A tyrosine on one helix of the target, the 2EXR domain-containing protein from Aspergillus, lies against a run of aromatic and other side chains from a 71-residue helical minibinder. All structures and outcomes here are computed predictions, untested by experiment.

Target sequence: MSYFHYFPSLPAEIRLQIWNLSLPASRVIRITCDRGIKPNSRRYARGFRANHPNPVQLQVNREAREEALREFVPYFRTEVSPHACIYLAPERDTVRLGEAVLAYLGEAERHALQRMIIEVNDYLLFETYGLESLWCMQRLKEVDLIVSQTPVASYHRRDIVEVIRDAFQEYVRNHPQWQIPHVRMVSALGKQMGSFTIDPAEMDTVQPSVLFDGHAG

Starting binder sequence: MNIEDYVETIFDFVDFMIFKHPDKDDDELEKRLNRWIRRFAGENGFSPEEVREFKRLAFAMFREMRGEDRR

The two are predicted to dock like this:
């Protein structure tokens, strides 16, 4: 029961190893944003919320906190909520958010995030504004897009994976220095729809997508 | 069509549009909103009646969000 009643007596090296082993493994952290309007009609992020608590080690003692802070860094602070933050380990964590929240990412987040899951409910919004938000994210390596299915009634609709890939290609054509992340697309039900990356040096060569128009039926 | 299913979609576009264009006047923003409505309605196969209802909701939301800023 009292597994840790000898803990203070352990050598410091062993205590630090135990703290390190107790840190959260890779996580998917869902972030939502409370959006507001300033008196000058400018939209802003009032605050962010996560579906996971911050690592408990930040509140145990100084030793545990210092070990956690080697990997977990505060993000998602806002001017109106400067004491509220979400601790992430960008090397290990994946941030999940709705496409509309992309506009509200701060400089720290844009320069640090490496893996994202983006909920795309309006690919026109994503095409028009979302790609601009992603292009500024210099360390982004992997993006999963959760895409709402389009209505089946449109007989001549293009495959949504092809539509989104073409939007990325067009954006890279206009921003040739952008190294896009590896993009994987999944349906709202979790079914893999396809994946792609785009090499700017090979932009004139259209590669067939490894796609299927999957359905549960 | 159940127009309530599109409330969040409309809110997100209008919010993002206002955020990205803080220096544009209402006339310019309304042109952008109309352009999006036409494309969205076309991509989703809306009937003329559905387009009218969708547009009415989108503009009502836009005016509310802009009008609240002008108190």
């Amino acid at each position: 029961m009292s597994y840790f009643h000898y803990f203070p007596s352990l050598p410091a090296e062993i205590r630090l190893q135990i703290w390190n082993l107790s840190l959260p493994a890779s996580r998917v952290i869902r972030i939502t944003c409370d959006r507001g309007i300033k008196p000058n009609s400018r939209r802003y992020a009032r605050g962010f919320r996560a579906n996971h608590p911050n690592p408990v080690q930040l509140q145990v003692n100084r030793e545990a906190r210092e070990e956690a802070l080697r990997e977990f860094v505060p993000y998602f602070r806002t001017e109106v909520s400067p004491h509220a933050c979400i601790y992430l380990a960008p090397e290990r964590d994946t941030v999940r958010l709705g496409e509309a929240v992309l506009a509200y990412l701060g400089e720290a987040e844009r320069h640090a995030l490496q893996r994202m899951i983006i909920e795309v409910n309006d690919y026109l919004l994503f095409e028009t504004y979302g790609l601009e938000s992603l292009w500024c994210m210099q360390r982004l390596k992997e993006v999963d897009l959760i895409v709402s299915q389009t209505p089946v009634a449109s007989y001549h609709r293009r495959d949504i994976v092809e539509v989104i890939r073409d939007a990325f290609q067009e954006y890279v054509r206009n921003h040739p220095q952008w190294q896009i992340p590896h993009v994987r697309m999944v349906s709202a039900l979790g079914k893999q729809m396809g994946s792609f990356t785009i090499d700017p040096a090979e932009m004139d060569t259209v590669q067939p997508s490894v796609l299927f128009d999957g359905h549960a039926g | 069509m159940n127009i309530e299913d599109y409330v969040e979609t409309i809110f997100d576009f209008v919010d993002f549009m206002i955020f990205k264009h803080p220096d544009k006047d209402d006339d310019e923003l309304e042109k952008r909103l109309n352009r999006w409505i036409r494309r969205f309605a076309g991509e989703n196969g809306f009937s003329p009646e559905e387009v009218r209802e969708f547009k009415r909701l989108a503009f009502a939301m836009f005016r509310e969000m802009r009008g609240e800023d002008r108190r």

That tyrosine is Tyr129. The binder's first helix covers it and reaches target Arg35 and Arg43, the following loop meets target Arg42, and the second helix lies along target Asp122 to Glu127. Each design is made from, and compared with, the template: the best design so far.

## Design 1: position 16

Binder Phe16 to Tyr leaves predicted binding about the same. This first-helix ring still rests on target Ala100, Ala103, Leu125 and Tyr129. It loses Leu102 but adds hydrogen bonds to Ser133 and the Ala103 backbone, which may only repay the cost of burying a hydroxyl. Phe16 stays.

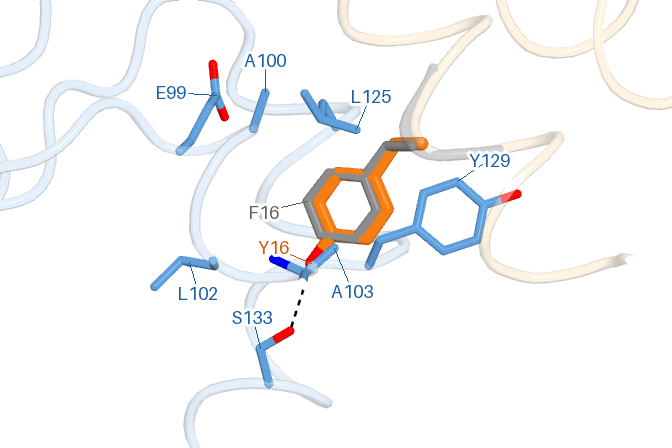
Phe16 to Tyr near target Ala103, Tyr129 and Ser133, with the old side chain gray, the new one orange and target residues blue. In every panel, a dashed line is a polar contact in that particular model; the description keeps to bonds found in a majority of the models.

## Design 2: positions 36 and 44

Trp36 to Phe with Asn44 to Tyr, both in the second helix, weakens predicted binding. Trp36 hydrogen-bonds to target Asp122 and leans on Leu124, while Asn44 has no stable partner. Phenylalanine lacks that hydrogen-bond donor, a possible cause, but the variant cannot be placed reliably and neither mutation is tested alone. Both are dropped.

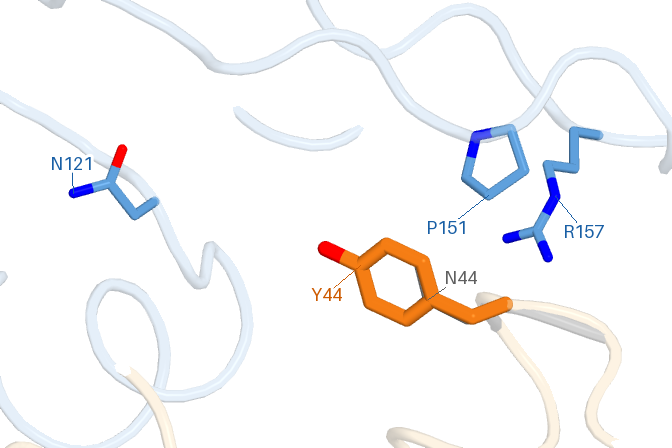
Asn44 to Tyr, laid onto the earlier design's pose, near target Asn121, Pro151 and Arg157.

## Design 3: position 11

With Phe11 to Leu, predicted binding is much weaker. In the template, this first-helix ring lies against target Arg35, and a flat aromatic face may suit arginine better than a branched chain does. The variant's placement is too uncertain to confirm this. Phe11 stays.

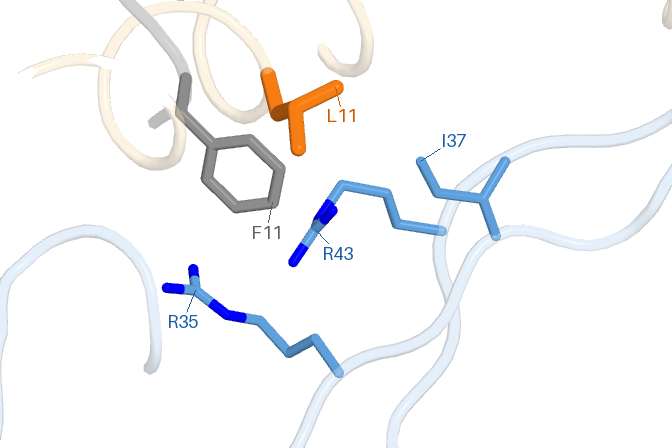
Phe11 to Leu beside target Arg35, Ile37 and Arg43.

## Design 4: position 19

Phe19 to Arg makes predicted binding much stronger. Near the end of the first helix, arginine keeps the ring's contacts with target Arg43, Ala103 and Tyr104 and adds hydrogen bonds to the backbones of Arg43 and Ala103. Reaching those carbonyls probably outweighs the cost of approaching another positive charge. Elsewhere, binder Asp15 settles against Tyr104 and binder Met65 against Arg43, while Trp36 leaves target Leu124. This becomes the template.

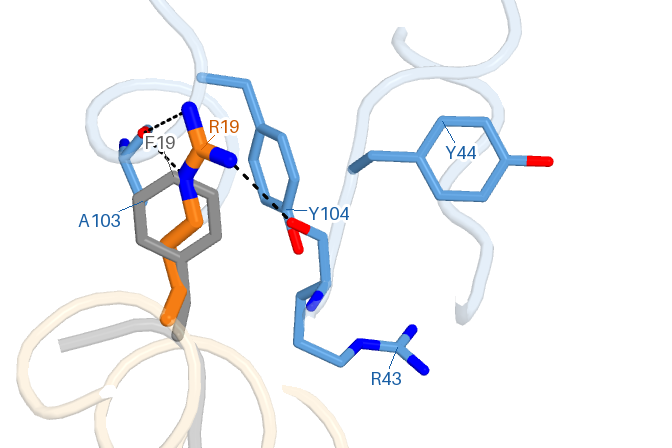
Phe19 to Arg among target Arg43, Tyr44, Ala103 and Tyr104.

## Design 5: position 70

Arg70 to Asn makes no real difference to predicted binding. In the binder's tail, arginine has no lasting target contact and asparagine only grazes target Ser41. Binder Met65 loses its contact with target Arg43 at no apparent cost. The template stands.

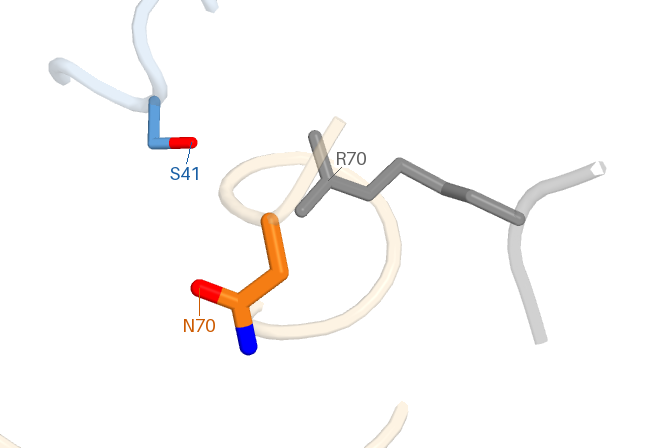
Arg70 to Asn near target Ser41, with the old binder laid onto the new pose.

## Design 6: positions 43 and 50

Glu43 to Phe with Glu50 to Gln leaves predicted binding level. In the second helix, Phe43 gives up a hydrogen bond to target Tyr123 and extends its packing to Gln149, Tyr155 and His156. Position 50, in the third helix, engages the target in neither form. The trade at 43 may be even, or the mutations may offset each other. The pair is not kept.

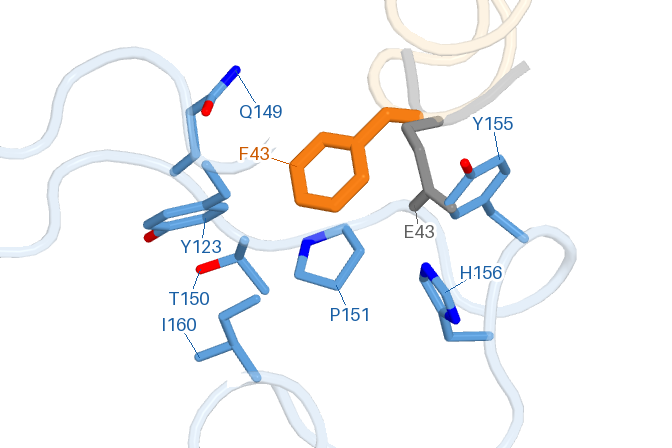
Glu43 to Phe among target Tyr123, Gln149, Pro151, Tyr155 and His156.

## Design 7: position 19

Arg19 to Thr sharply weakens predicted binding. Threonine only brushes target Arg43 and Tyr104 and seems too short for the backbone hydrogen bonds. Binder Asp15 also loses its packing against Tyr104, and Asp23 its salt bridge to target Arg42. Arg19 stays.

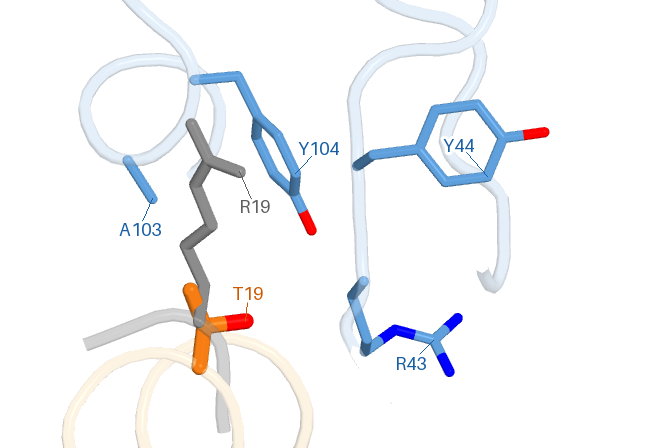
Arg19 to Thr beside target Arg43, Ala103 and Tyr104.

## Design 8: positions 22 and 40

Pairing Pro22 to Asp with Phe40 to Arg gives weaker predicted binding. Both form salt bridges: Asp22, in the loop, with target Arg42, and Arg40, in the second helix, with target Asp122. However, binder Asp23 loses its own bridge to Arg42, and Phe11 comes off target Arg35. The new charge pairs may be worth less than what they displace, though the two effects cannot be separated. Both are dropped.

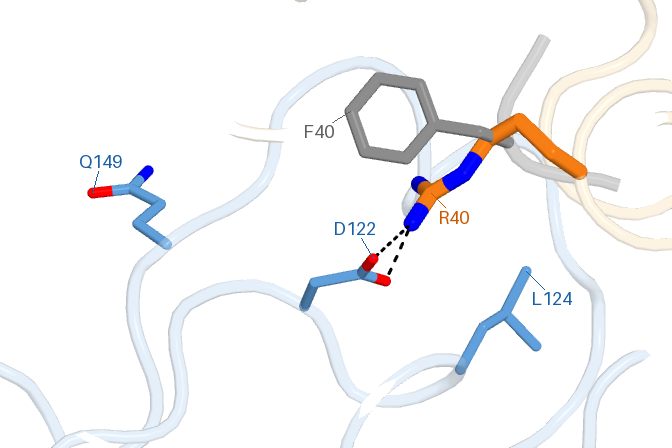
Phe40 to Arg near target Asp122, Leu124 and Gln149.

## Design 9: position 70

After Arg70 to Glu, predicted binding is essentially unchanged. Neither side chain holds a steady contact with the target, so charge seems to matter little at this point in the tail. Arg70 remains.

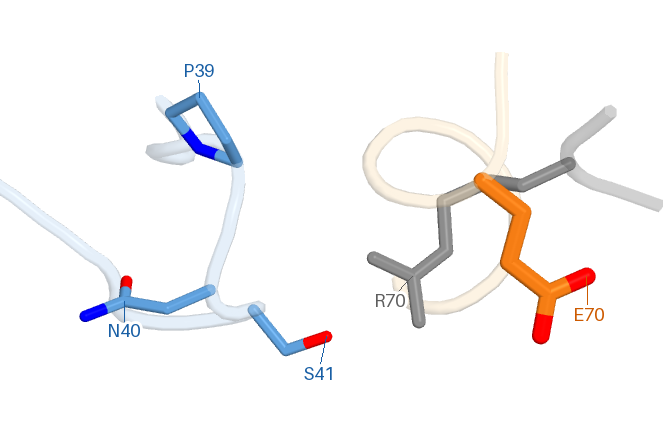
Arg70 to Glu with target Pro39, Asn40 and Ser41.

## Design 10: position 43

Glu43 to Asp roughly matches the template in predicted binding. The shorter acid keeps the hydrogen bond to target Tyr123 and the backbone link to Val152. It adds a backbone link to Ala153 but stops packing against Tyr123 and Pro151, apparently an even exchange. It is not adopted.

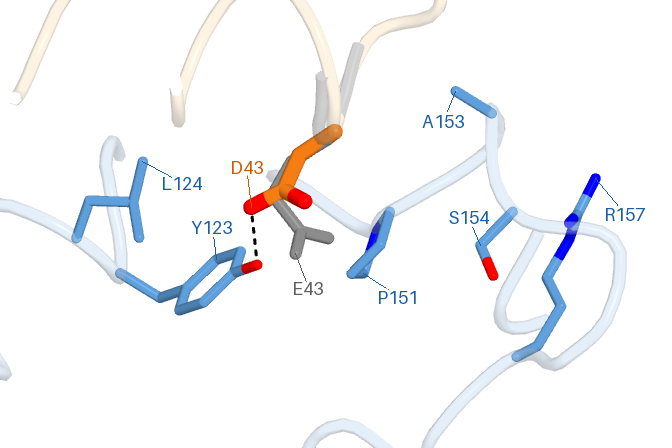
Glu43 to Asp near target Tyr123, Pro151 and Ala153.

## Design 11: position 66

Arg66 to Lys has little effect on predicted binding. In the third helix, arginine already has a backbone hydrogen bond with target Ser41, and lysine both hydrogen-bonds to that serine and rests against it. With the same charge and partner, the two look interchangeable. The template stands.

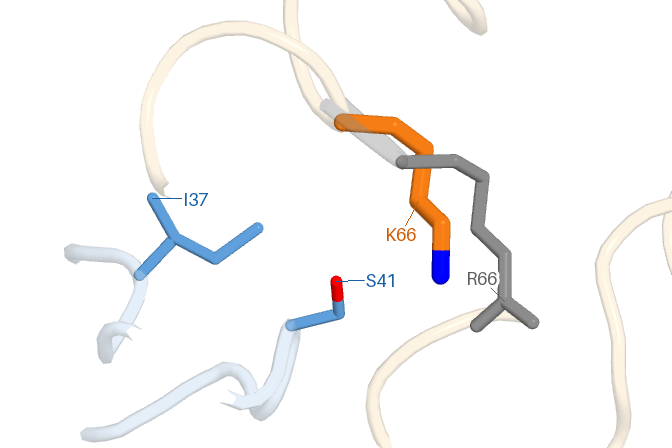
Arg66 to Lys beside target Ile37 and Ser41.

## Design 12: position 70

With Arg70 to Phe, predicted binding holds steady. Where arginine has no settled partner, the ring merely skims target Ser41, suggesting that it finds no hydrophobic pocket within reach. It is not kept.

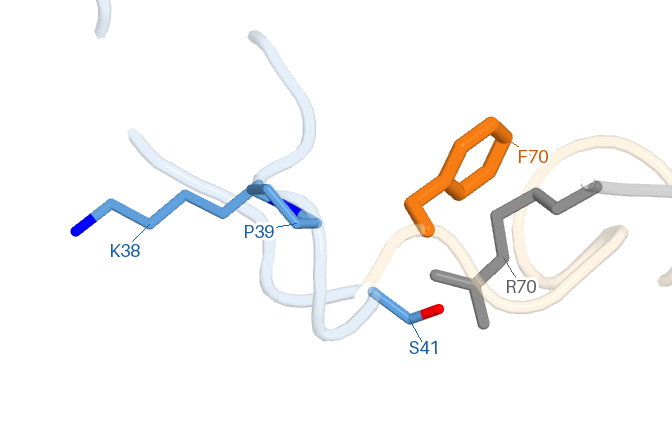
Arg70 to Phe near target Lys38, Pro39 and Ser41, with the old binder laid onto the new pose.

## Design 13: position 23

Asp23 to Trp gives far weaker predicted binding. The loop's salt bridge to target Arg42 gives way to simple packing against that arginine. This spot appears to need a negative charge, in line with design 8, although tryptophan's bulk may also strain the loop. Asp23 stays.

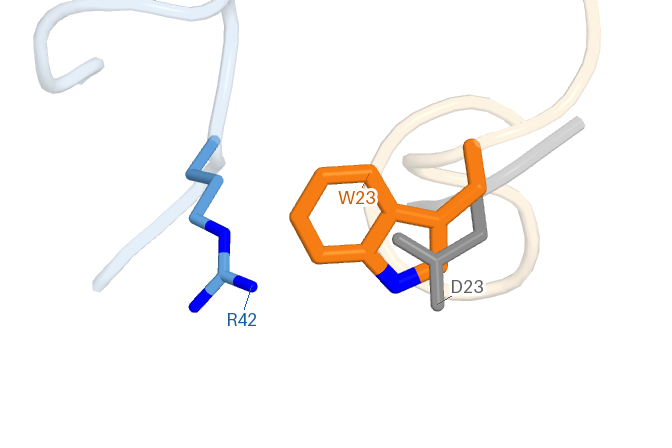
Asp23 to Trp beside target Arg42.

## Design 14: position 32

Arg32 to Tyr leaves predicted binding about where it is. Both side chains at this second-helix position make only glancing contact with target Tyr129, probably too little for their chemistry to count. The template is unchanged.

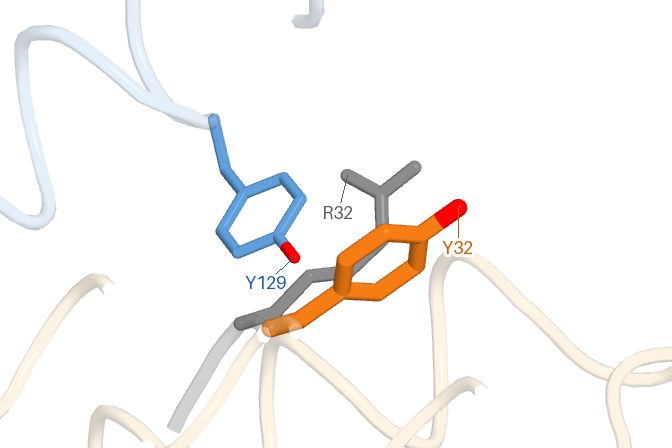
Arg32 to Tyr near target Tyr129.

## Design 15: positions 36 and 42

Trp36 to Tyr with Gly42 to Glu strengthens predicted binding. Tyr36 keeps the hydrogen bond to target Asp122 and adds packing against Asp122 and Leu124. Gly42 only grazes target Ala153, and Glu42 has no consistent contact, though replacing glycine may steady the second helix. Binder Phe40 loses touch with target Asp122, and Met65 with target Arg43. Neither mutation can be credited alone, and both enter the template.

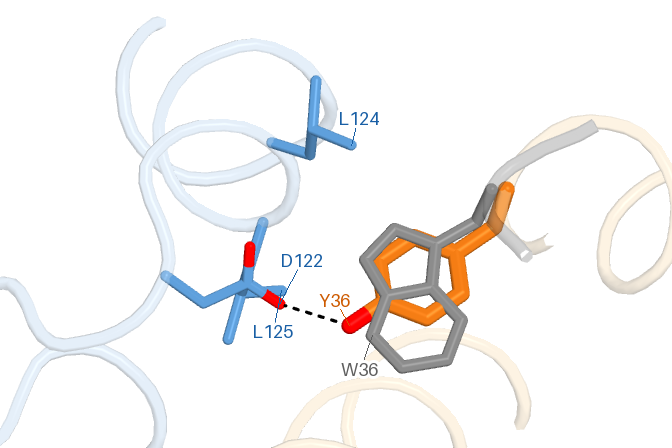
Trp36 to Tyr beside target Asp122, Leu124 and Leu125.

## Design 16: position 43

Glu43 to Phe, now on its own, yields stronger predicted binding. In this template, Glu43 simply rests on target Tyr123 and Leu124. The ring keeps both, reaches Gln149, Thr150, Pro151, Tyr155 and Ile160, and its backbone hydrogen-bonds to that of Val152. Binder Phe40 also regains target Asp122.

Unlike in design 6, the glutamate has no hydrogen bond to Tyr123 to surrender. That may explain the different outcome, but positions 36, 42 and 50 differ too. Phe43 is kept.

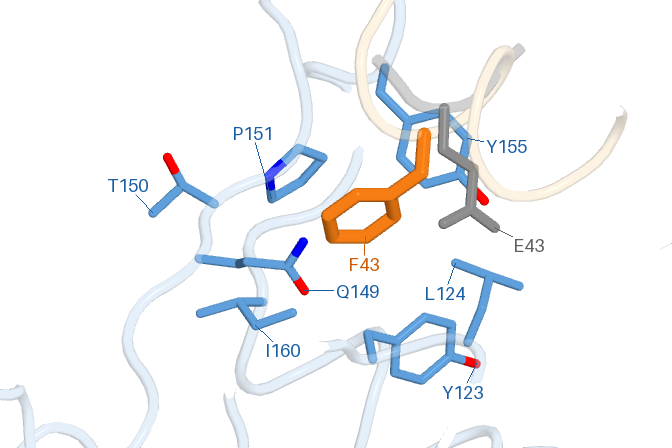
Glu43 to Phe among target Tyr123, Leu124, Pro151, Tyr155 and Ile160.

## The resulting binder

Design 16 is the best overall, carrying Phe19 to Arg, Trp36 to Tyr, Gly42 to Glu and Glu43 to Phe. Its predicted binding is much stronger than the starting binder's. The interface is modelled with confidence, and Glu42 now touches target Tyr155.

Final binder sequence: MNIEDYVETIFDFVDFMIRKHPDKDDDELEKRLNRYIRRFAEFNGFSPEEVREFKRLAFAMFREMRGEDRR

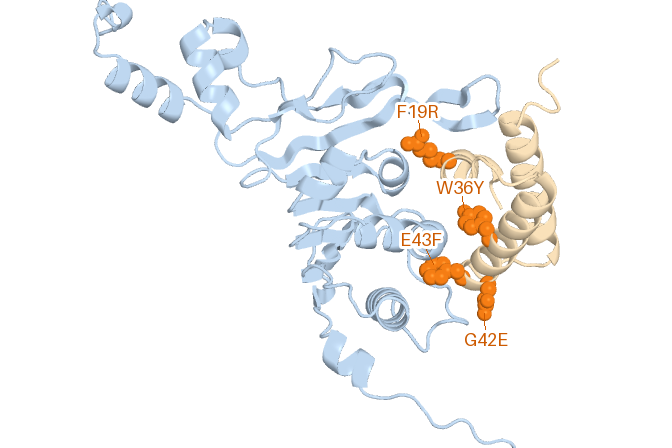
The final complex, with the target pale blue, the binder pale orange and side chains that differ from the start as orange spheres.

## What this target wants

In the first helix, the predictions favor a long hydrogen-bond donor at binder position 19, reaching the backbones of target Arg43 and Ala103, and an aromatic ring at 11 against target Arg35. Phenylalanine or tyrosine serves at 16, beside target Leu125 and Tyr129. Binder Asp12 and Asp15 pair with target arginines, though neither is varied. In the loop, an acid at 23 is favored opposite target Arg42.

In the second helix, the predictions favor aromatics: one that can donate a hydrogen bond to target Asp122 at 36, and phenylalanine at 40, both judged only from paired mutations. Phenylalanine at 43 fits between target Tyr123 and Pro151, with a gain seen only alongside Tyr36 and Glu42.

They argue against shortening 19, removing the ring at 11, swapping the charge at 23 for bulk, or adding salt bridges at the expense of existing contacts. The substitutions tried at peripheral positions 32, 66 and 70 make little predicted difference.